Our target is glutaredoxin from Barbavirus barba19A.

Here is its sequence: MMKVELYSASFCSNCDTLKKIFNEINIDYDIIDIDAQPELTQQNRIRSLPTTIITTENIRLVEVGCKNKVFWLDLFKELIKE

And here is the starting nanobody, numbered sequentially along the chain: QVQLQESGGGLVQAGGSLRLSCAASGSIGRIIYTDWDRQAPGKQRELVATIFSSGNIYYADSVKGRFTISRDNAKNTVYLQMNSLKPEDTAVYYCNAAVFESSGYGGTYWGQGTQVTVSS

Backbone model:
């Protein structure tokens, strides 16, 4: 139901940290490499890394930066209530 | 749609204080969270503080003990009280929020930023 897309690049250490967090909390996500998909990156106006886009039928959230584990747990908890 | 407006920025001496405001208006159903971020010239935007609808609050390590985020739900306004300011706090401060609109649509919204300059 929920689609999580993590915009990333190979040089981005904070992106690696965020991948680790998502794996620890068991979130399914797709990695979007900004060099491999520049048109999608431009269309979604990605201006810093990491950036996570969360989409459902009625939701589109854009989360900028490598926020910590408790932030993500709280966010996903709020999204599940919907 | 939802609009966010920051205010309260300015020039302040080191050791001083400022209070930033982020007022939300428009078709607001429920605010999930509000962030304050900052971006100094030549640097990436970084998270400063978050307040969730639950009341849970998170701070970046660099501001813990000096900055306080709070919320006035009657005014749909989030505040950032910044005490003991240092020159390295100089940046454009942005608020952003994840909001369920009155229509049921959920999205992320950003303000245009307010400049904070801390002189030594």

Every structure and outcome is computed rather than measured, with each effect judged by comparing predicted interfaces.

## Round 1: Removing a hydroxyl

We begin with the swap Y33F in CDR1. The binder's Tyr33 hydrogen-bonds to the target's Glu63 and rests against Phe71 and Leu75. The variant ranks worse than the start, which remains the template, our best design so far. No reliable pose emerges, so we can only suspect that Glu63 needs a polar partner.

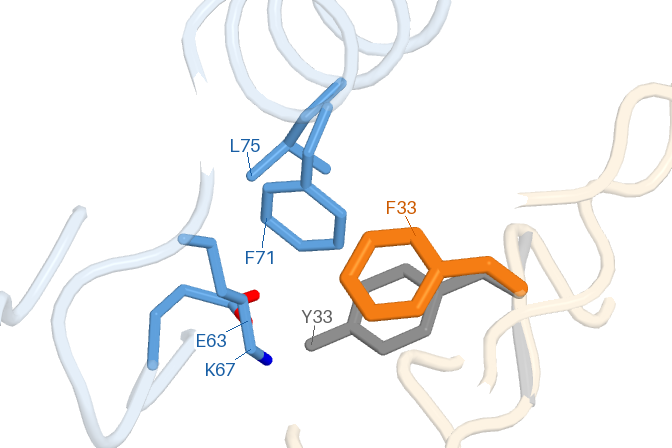
Y33F is overlaid on the earlier pose, with the old side chain gray, the new one orange, and target residues including Glu63 and Phe71 blue. Each close-up shows one of several predicted models, with close polar atoms joined by dashes; a bond that most other predictions lack is treated as absent in the text.

## Round 2: Two new rings

Next come D35W and F52H. Asp35 in CDR1 forms a salt bridge with target Lys67 but sits near the like-charged Glu63. Phe52 in CDR2 lies along a target helix, touching Phe71, Asp74, Leu75 and Glu78. The calculation disfavors the pair. It cannot place this binder with confidence, and we cannot tell which swap is responsible.

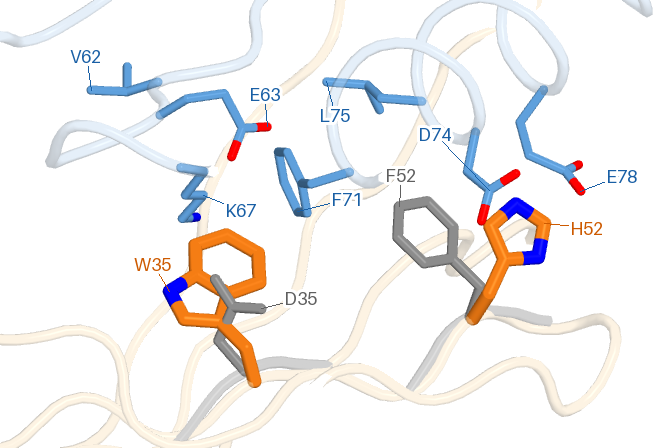
D35W and F52H are overlaid on the earlier pose near target Glu63, Lys67, Phe71 and Asp74.

## Round 3: Serine at position 35

Now D35S alone replaces that aspartate near the target's Lys67 and Glu63. This ranks far better and becomes the template. Ser35 only grazes target Phe71, so the gain probably comes from relieving the repulsion with Glu63, even at the price of a salt bridge.

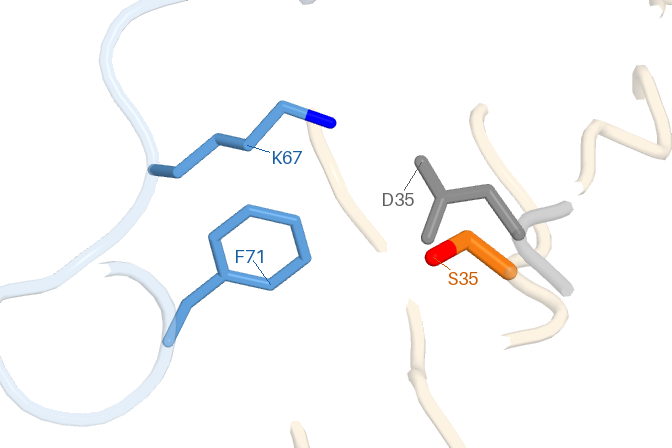
D35S is shown beside target Lys67 and Phe71.

## Round 4: Methionine on the helix

F52M puts a flexible chain in place of the ring covering target Phe71, Asp74 and Leu75. The result is strongly disfavored. Met52 no longer reaches Leu75, and the binder's Tyr58 stops packing against Asp74. A broad, rigid ring seems to fit this helix better.

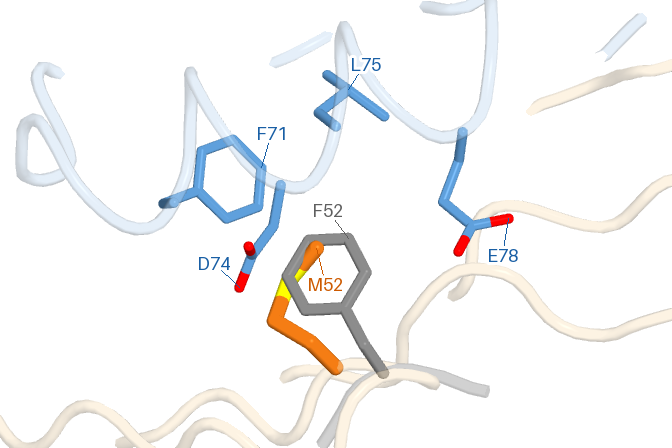
F52M is shown with target Phe71, Asp74, Leu75 and Glu78.

## Round 5: Two tyrosines

Consider Y33K with Y58H. The binder's Tyr33 still bonds to target Glu63, while Tyr58 in CDR2 leans on target Val70 and Phe71 and hydrogen-bonds to Asp74. The pair ranks better, and both swaps join the template. Lys33 makes a salt bridge with Glu63, and His58 preserves the bond to Asp74. The new charge pair is a plausible explanation, though neither swap is tested alone.

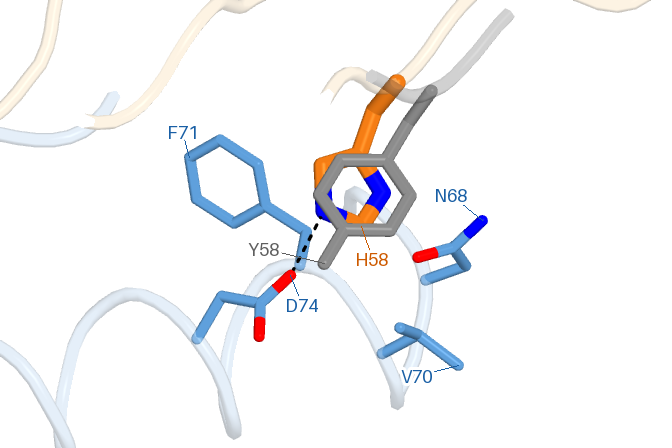
Y58H is shown near target Asn68, Val70, Phe71 and Asp74.

## Round 6: CDR1 and CDR3 together

Here we have R30L, F100W and Y105H. Arg30 in CDR1 forms salt bridges with target Glu78 and Glu82. In CDR3, Phe100 touches target Asn58, Ile59 and Glu82, and Tyr105 also meets Asn58. Together the swaps rank far worse. The salt bridges vanish, and the binder's Ala98 and Thr108 let go of Leu61 and Val62 on a target strand. Perhaps the bulky tryptophan displaces CDR3.

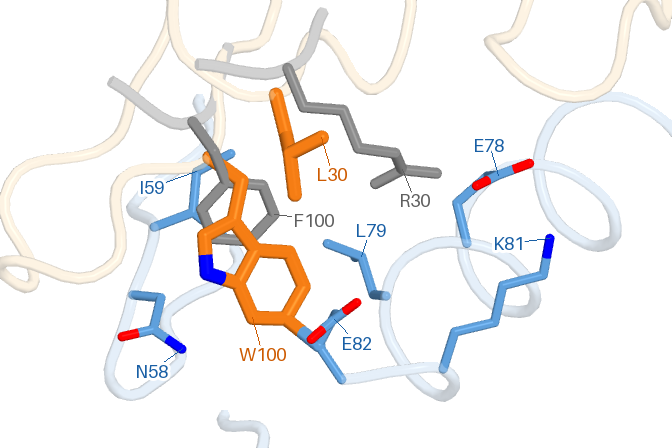
F100W and R30L appear with target Asn58, Ile59, Glu78 and Glu82.

## Round 7: The same three positions

R30L, F100Y and Y105R replace the same salt-bridging arginine and the same two rings beside target Asn58. The ranking is essentially unchanged, so the template stays. Tyr100 keeps the phenylalanine's contacts, and Arg105 bonds to the backbone of target Thr56. Since R30L appears in both rounds, its lost salt bridges are either dispensable or compensated here.

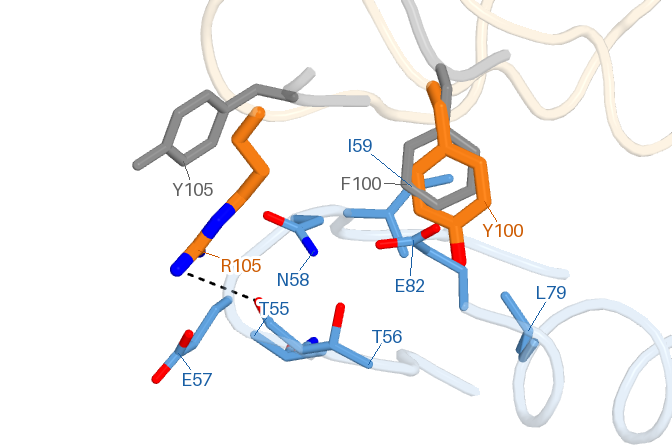
F100Y and Y105R appear with target Thr56, Asn58, Ile59 and Glu82.

## Round 8: Two phenylalanines and a glycine

F52V and F100N replace the rings against the target's helix and its Ile59. With them comes G106T, at a CDR3 glycine whose backbone bonds to that of target Asn58 and Arg60. The calculation strongly disfavors this set. Thr106 keeps those bonds, but Val52 loses target Phe71 and Leu75, and Asn100 loses Ile59. Reduced hydrophobic packing is the likely cost.

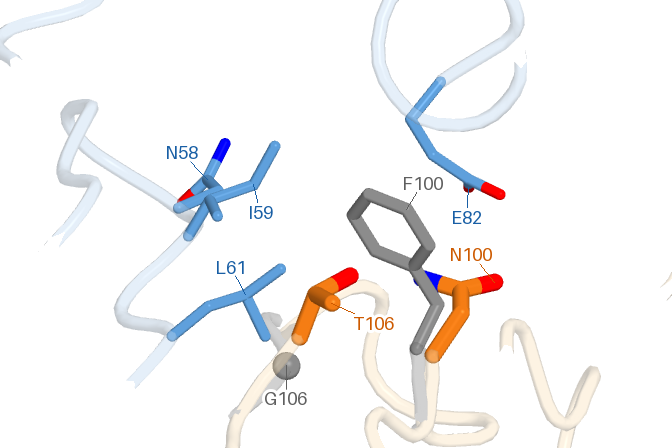
G106T and F100N are shown near target Asn58, Ile59, Leu61 and Glu82.

## Round 9: Beside two glutamates

R30N and S53G change the arginine paired with target Glu78 and Glu82, and the CDR2 serine hydrogen-bonded to Glu78. This variant ranks worse. Both new residues merely brush the glutamates, and a new bond from the binder's Ser54 to Glu78 apparently cannot make up the difference.

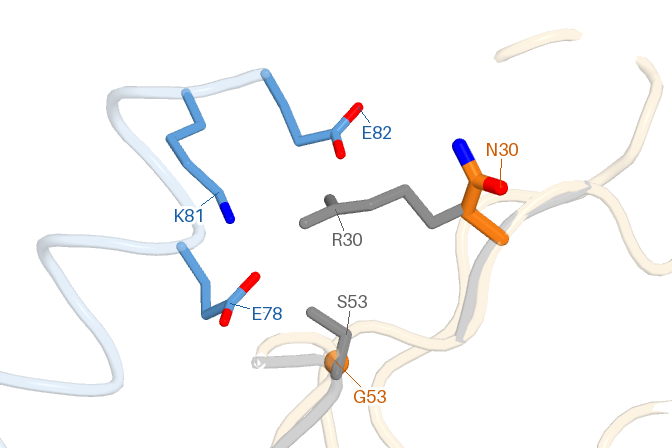
R30N and S53G are shown with target Glu78, Lys81 and Glu82.

## Round 10: CDR2 and CDR3 together

Now take N56H, F100Y and G106S. Asn56 in CDR2 bonds to target Asp74, while the binder's Phe100 and Gly106 hold the target stretch from Asn58 to Arg60. The ranking is far worse. His56 keeps its bond, but Tyr100 loses target Ile59 and Glu82, and the binder's Ala98, Tyr105 and Thr108 all shed contacts. Tyr100 was tolerated in round 7, which points tentatively to Ser106 or the combination.

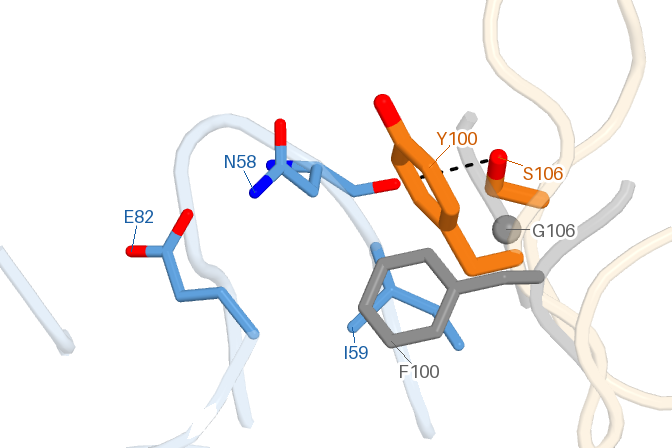
F100Y and G106S appear beside target Asn58, Ile59 and Glu82.

## Round 11: Positions 29, 30 and 53

This round combines G29S, R30H and S53I. Gly29 in CDR1 has no stable target contact, while Arg30 and Ser53 engage the target's glutamates. The calculation favors the trio, giving us a new template. His30 hydrogen-bonds to Glu82, Ile53 packs against Glu78, and Ser29 stays out of contact. The binder's Ile32 also reaches Glu82. Snug packing may serve these glutamates as well as charge pairing does, but no single swap can take the credit.

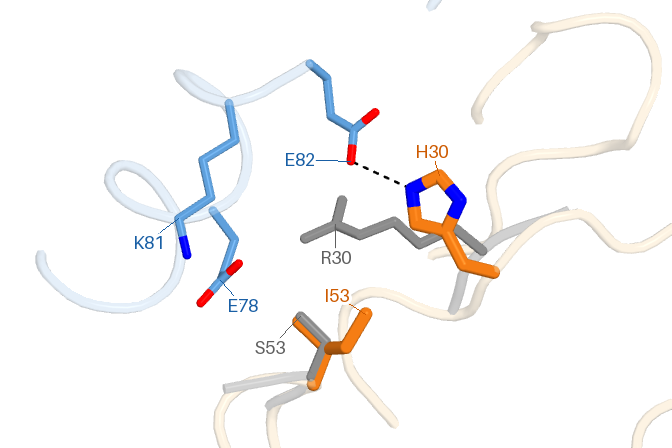
R30H and S53I are shown with target Glu78, Lys81 and Glu82.

## Round 12: Helix and strand contacts

H58W and T108D come together. The binder's His58 touches target Val70 and bonds to Asp74, and Thr108 in CDR3 bonds to the backbone of target Val62. The pair is heavily disfavored. The binder adopts a different pose, where Trp58 has no lasting contact and Asp108 just skims target Arg47. Either the added bulk or the added charge could be responsible.

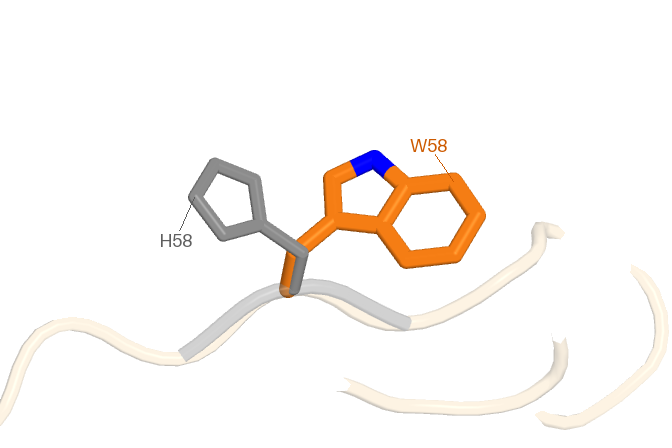
H58W is shown with the old binder overlaid on the new pose and no target residue near enough to draw.

## Round 13: Within CDR3

What about F100Y with G104N? The binder's Phe100 rests on target Ile59 and Glu82, and the backbone of Gly104 bonds to target Asn58. The variant ranks about level with the template, which we keep. Asn104 loses that bond, while Tyr100 holds its packing and the binder's Tyr105 reaches target Thr56 and Glu57. Gains and losses may simply cancel.

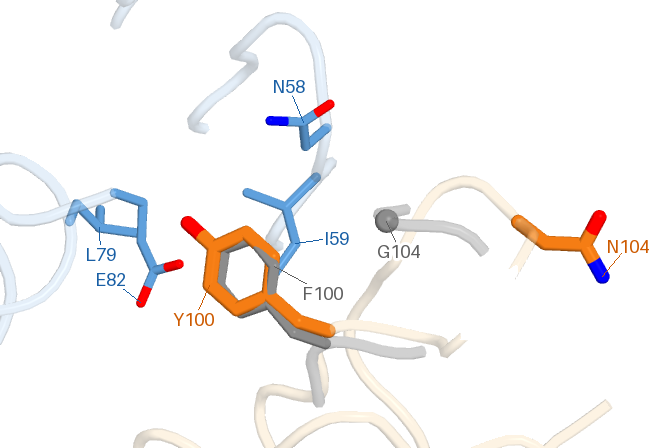
F100Y and G104N appear near target Asn58, Ile59, Leu79 and Glu82.

## Round 14: Two arginines and a ring

F100R, Y105R and G106F alter the CDR3 rings on target Ile59 and Asn58, plus the backbone-bonded glycine. This set ranks worse. Yet Arg100 gains a salt bridge with target Glu82, and Phe106 adds packing while keeping its backbone bonds. The binder's Gly104 does lose its bond, but the contacts do not clearly explain the result.

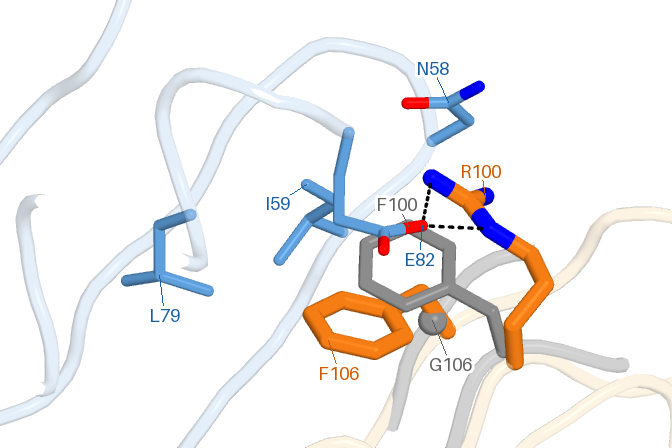
G106F and F100R are shown with target Asn58, Ile59, Leu79 and Glu82.

## Round 15: Positions 58, 106 and 108

H58N, G106L and T108E change the binder's partner for target Asp74 and two residues bonded to the target strand's backbone. They rank far worse, and no dependable pose remains to inspect. As in round 12, an acid at binder position 108 might be repelled by target Glu63, but both rounds also remove the binder's His58.

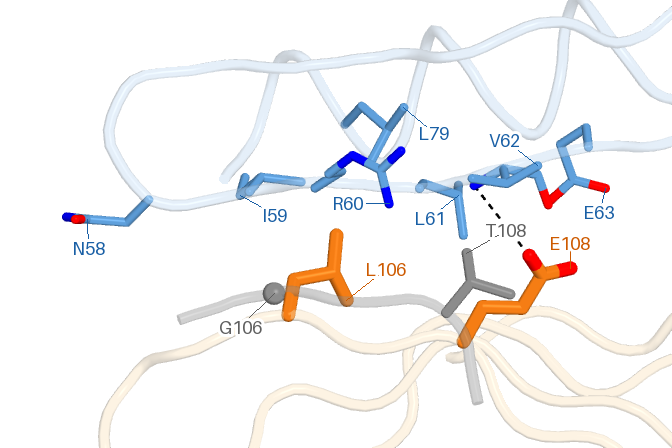
G106L and T108E appear beside the target stretch from Asn58 to Glu63.

## Round 16: Position 108 alone

T108M replaces the threonine that touches target Val62 and bonds to its backbone. The swap is disfavored. Met108 packs against Leu61 and Val62, but that hydrogen bond is gone, as is the one from the binder's Gly104. The hydroxyl seems worth more here than extra hydrophobic surface.

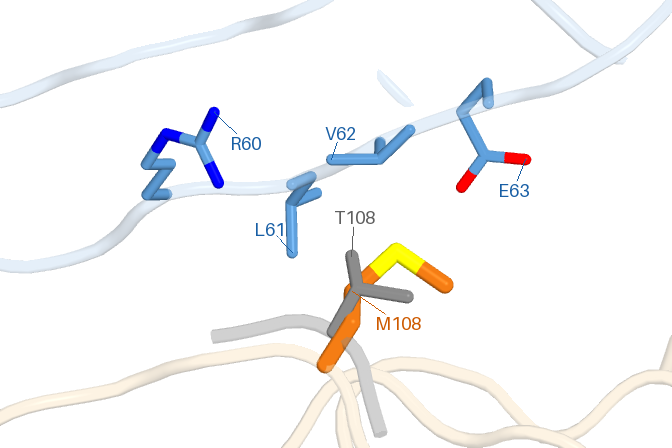
T108M is shown with target Arg60, Leu61, Val62 and Glu63.

## What this target wants

The best design is the template from round 11, carrying G29S, R30H, Y33K, D35S, S53I and Y58H. It ranks far better than the start, and its interface is predicted with confidence.

Here is its sequence: QVQLQESGGGLVQAGGSLRLSCAASGSISHIIKTSWDRQAPGKQRELVATIFISGNIHYADSVKGRFTISRDNAKNTVYLQMNSLKPEDTAVYYCNAAVFESSGYGGTYWGQGTQVTVSS

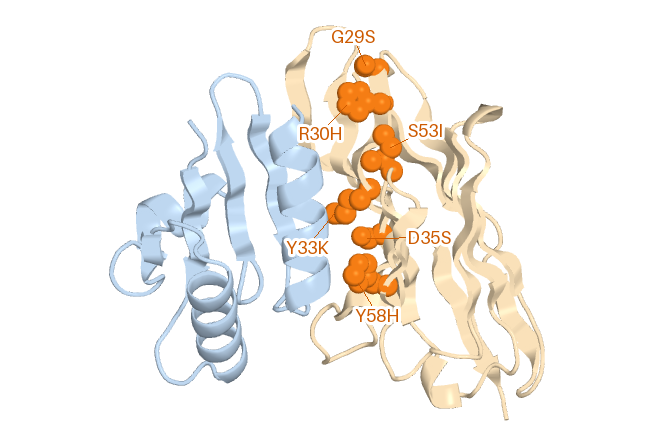
The final complex shows the target in pale blue, the binder in pale orange, and side chains changed from the start as orange spheres.

The predictions favor a binder that holds both a helix and a strand. Against the target helix around Phe71 and Asp74, they favor the binder's Phe52 ring, with hydrogen-bonding side chains at 56 and 58. Near target Glu63, they favor a donor such as Lys33 and a small, neutral Ser35, the clearest single gain. His30 and Ile53, tested together, appear to suit target Glu82 and Glu78.

Along the strand, the favored binder keeps the backbone bonds of Gly106, the hydroxyl of Thr108, and Phe100, where tyrosine is sometimes tolerated. The calculations argue against an acid at binder position 35, against replacing Phe52 or Thr108 and, less directly, against adding a side chain at 106. In these models, making more contacts is not enough to rank better.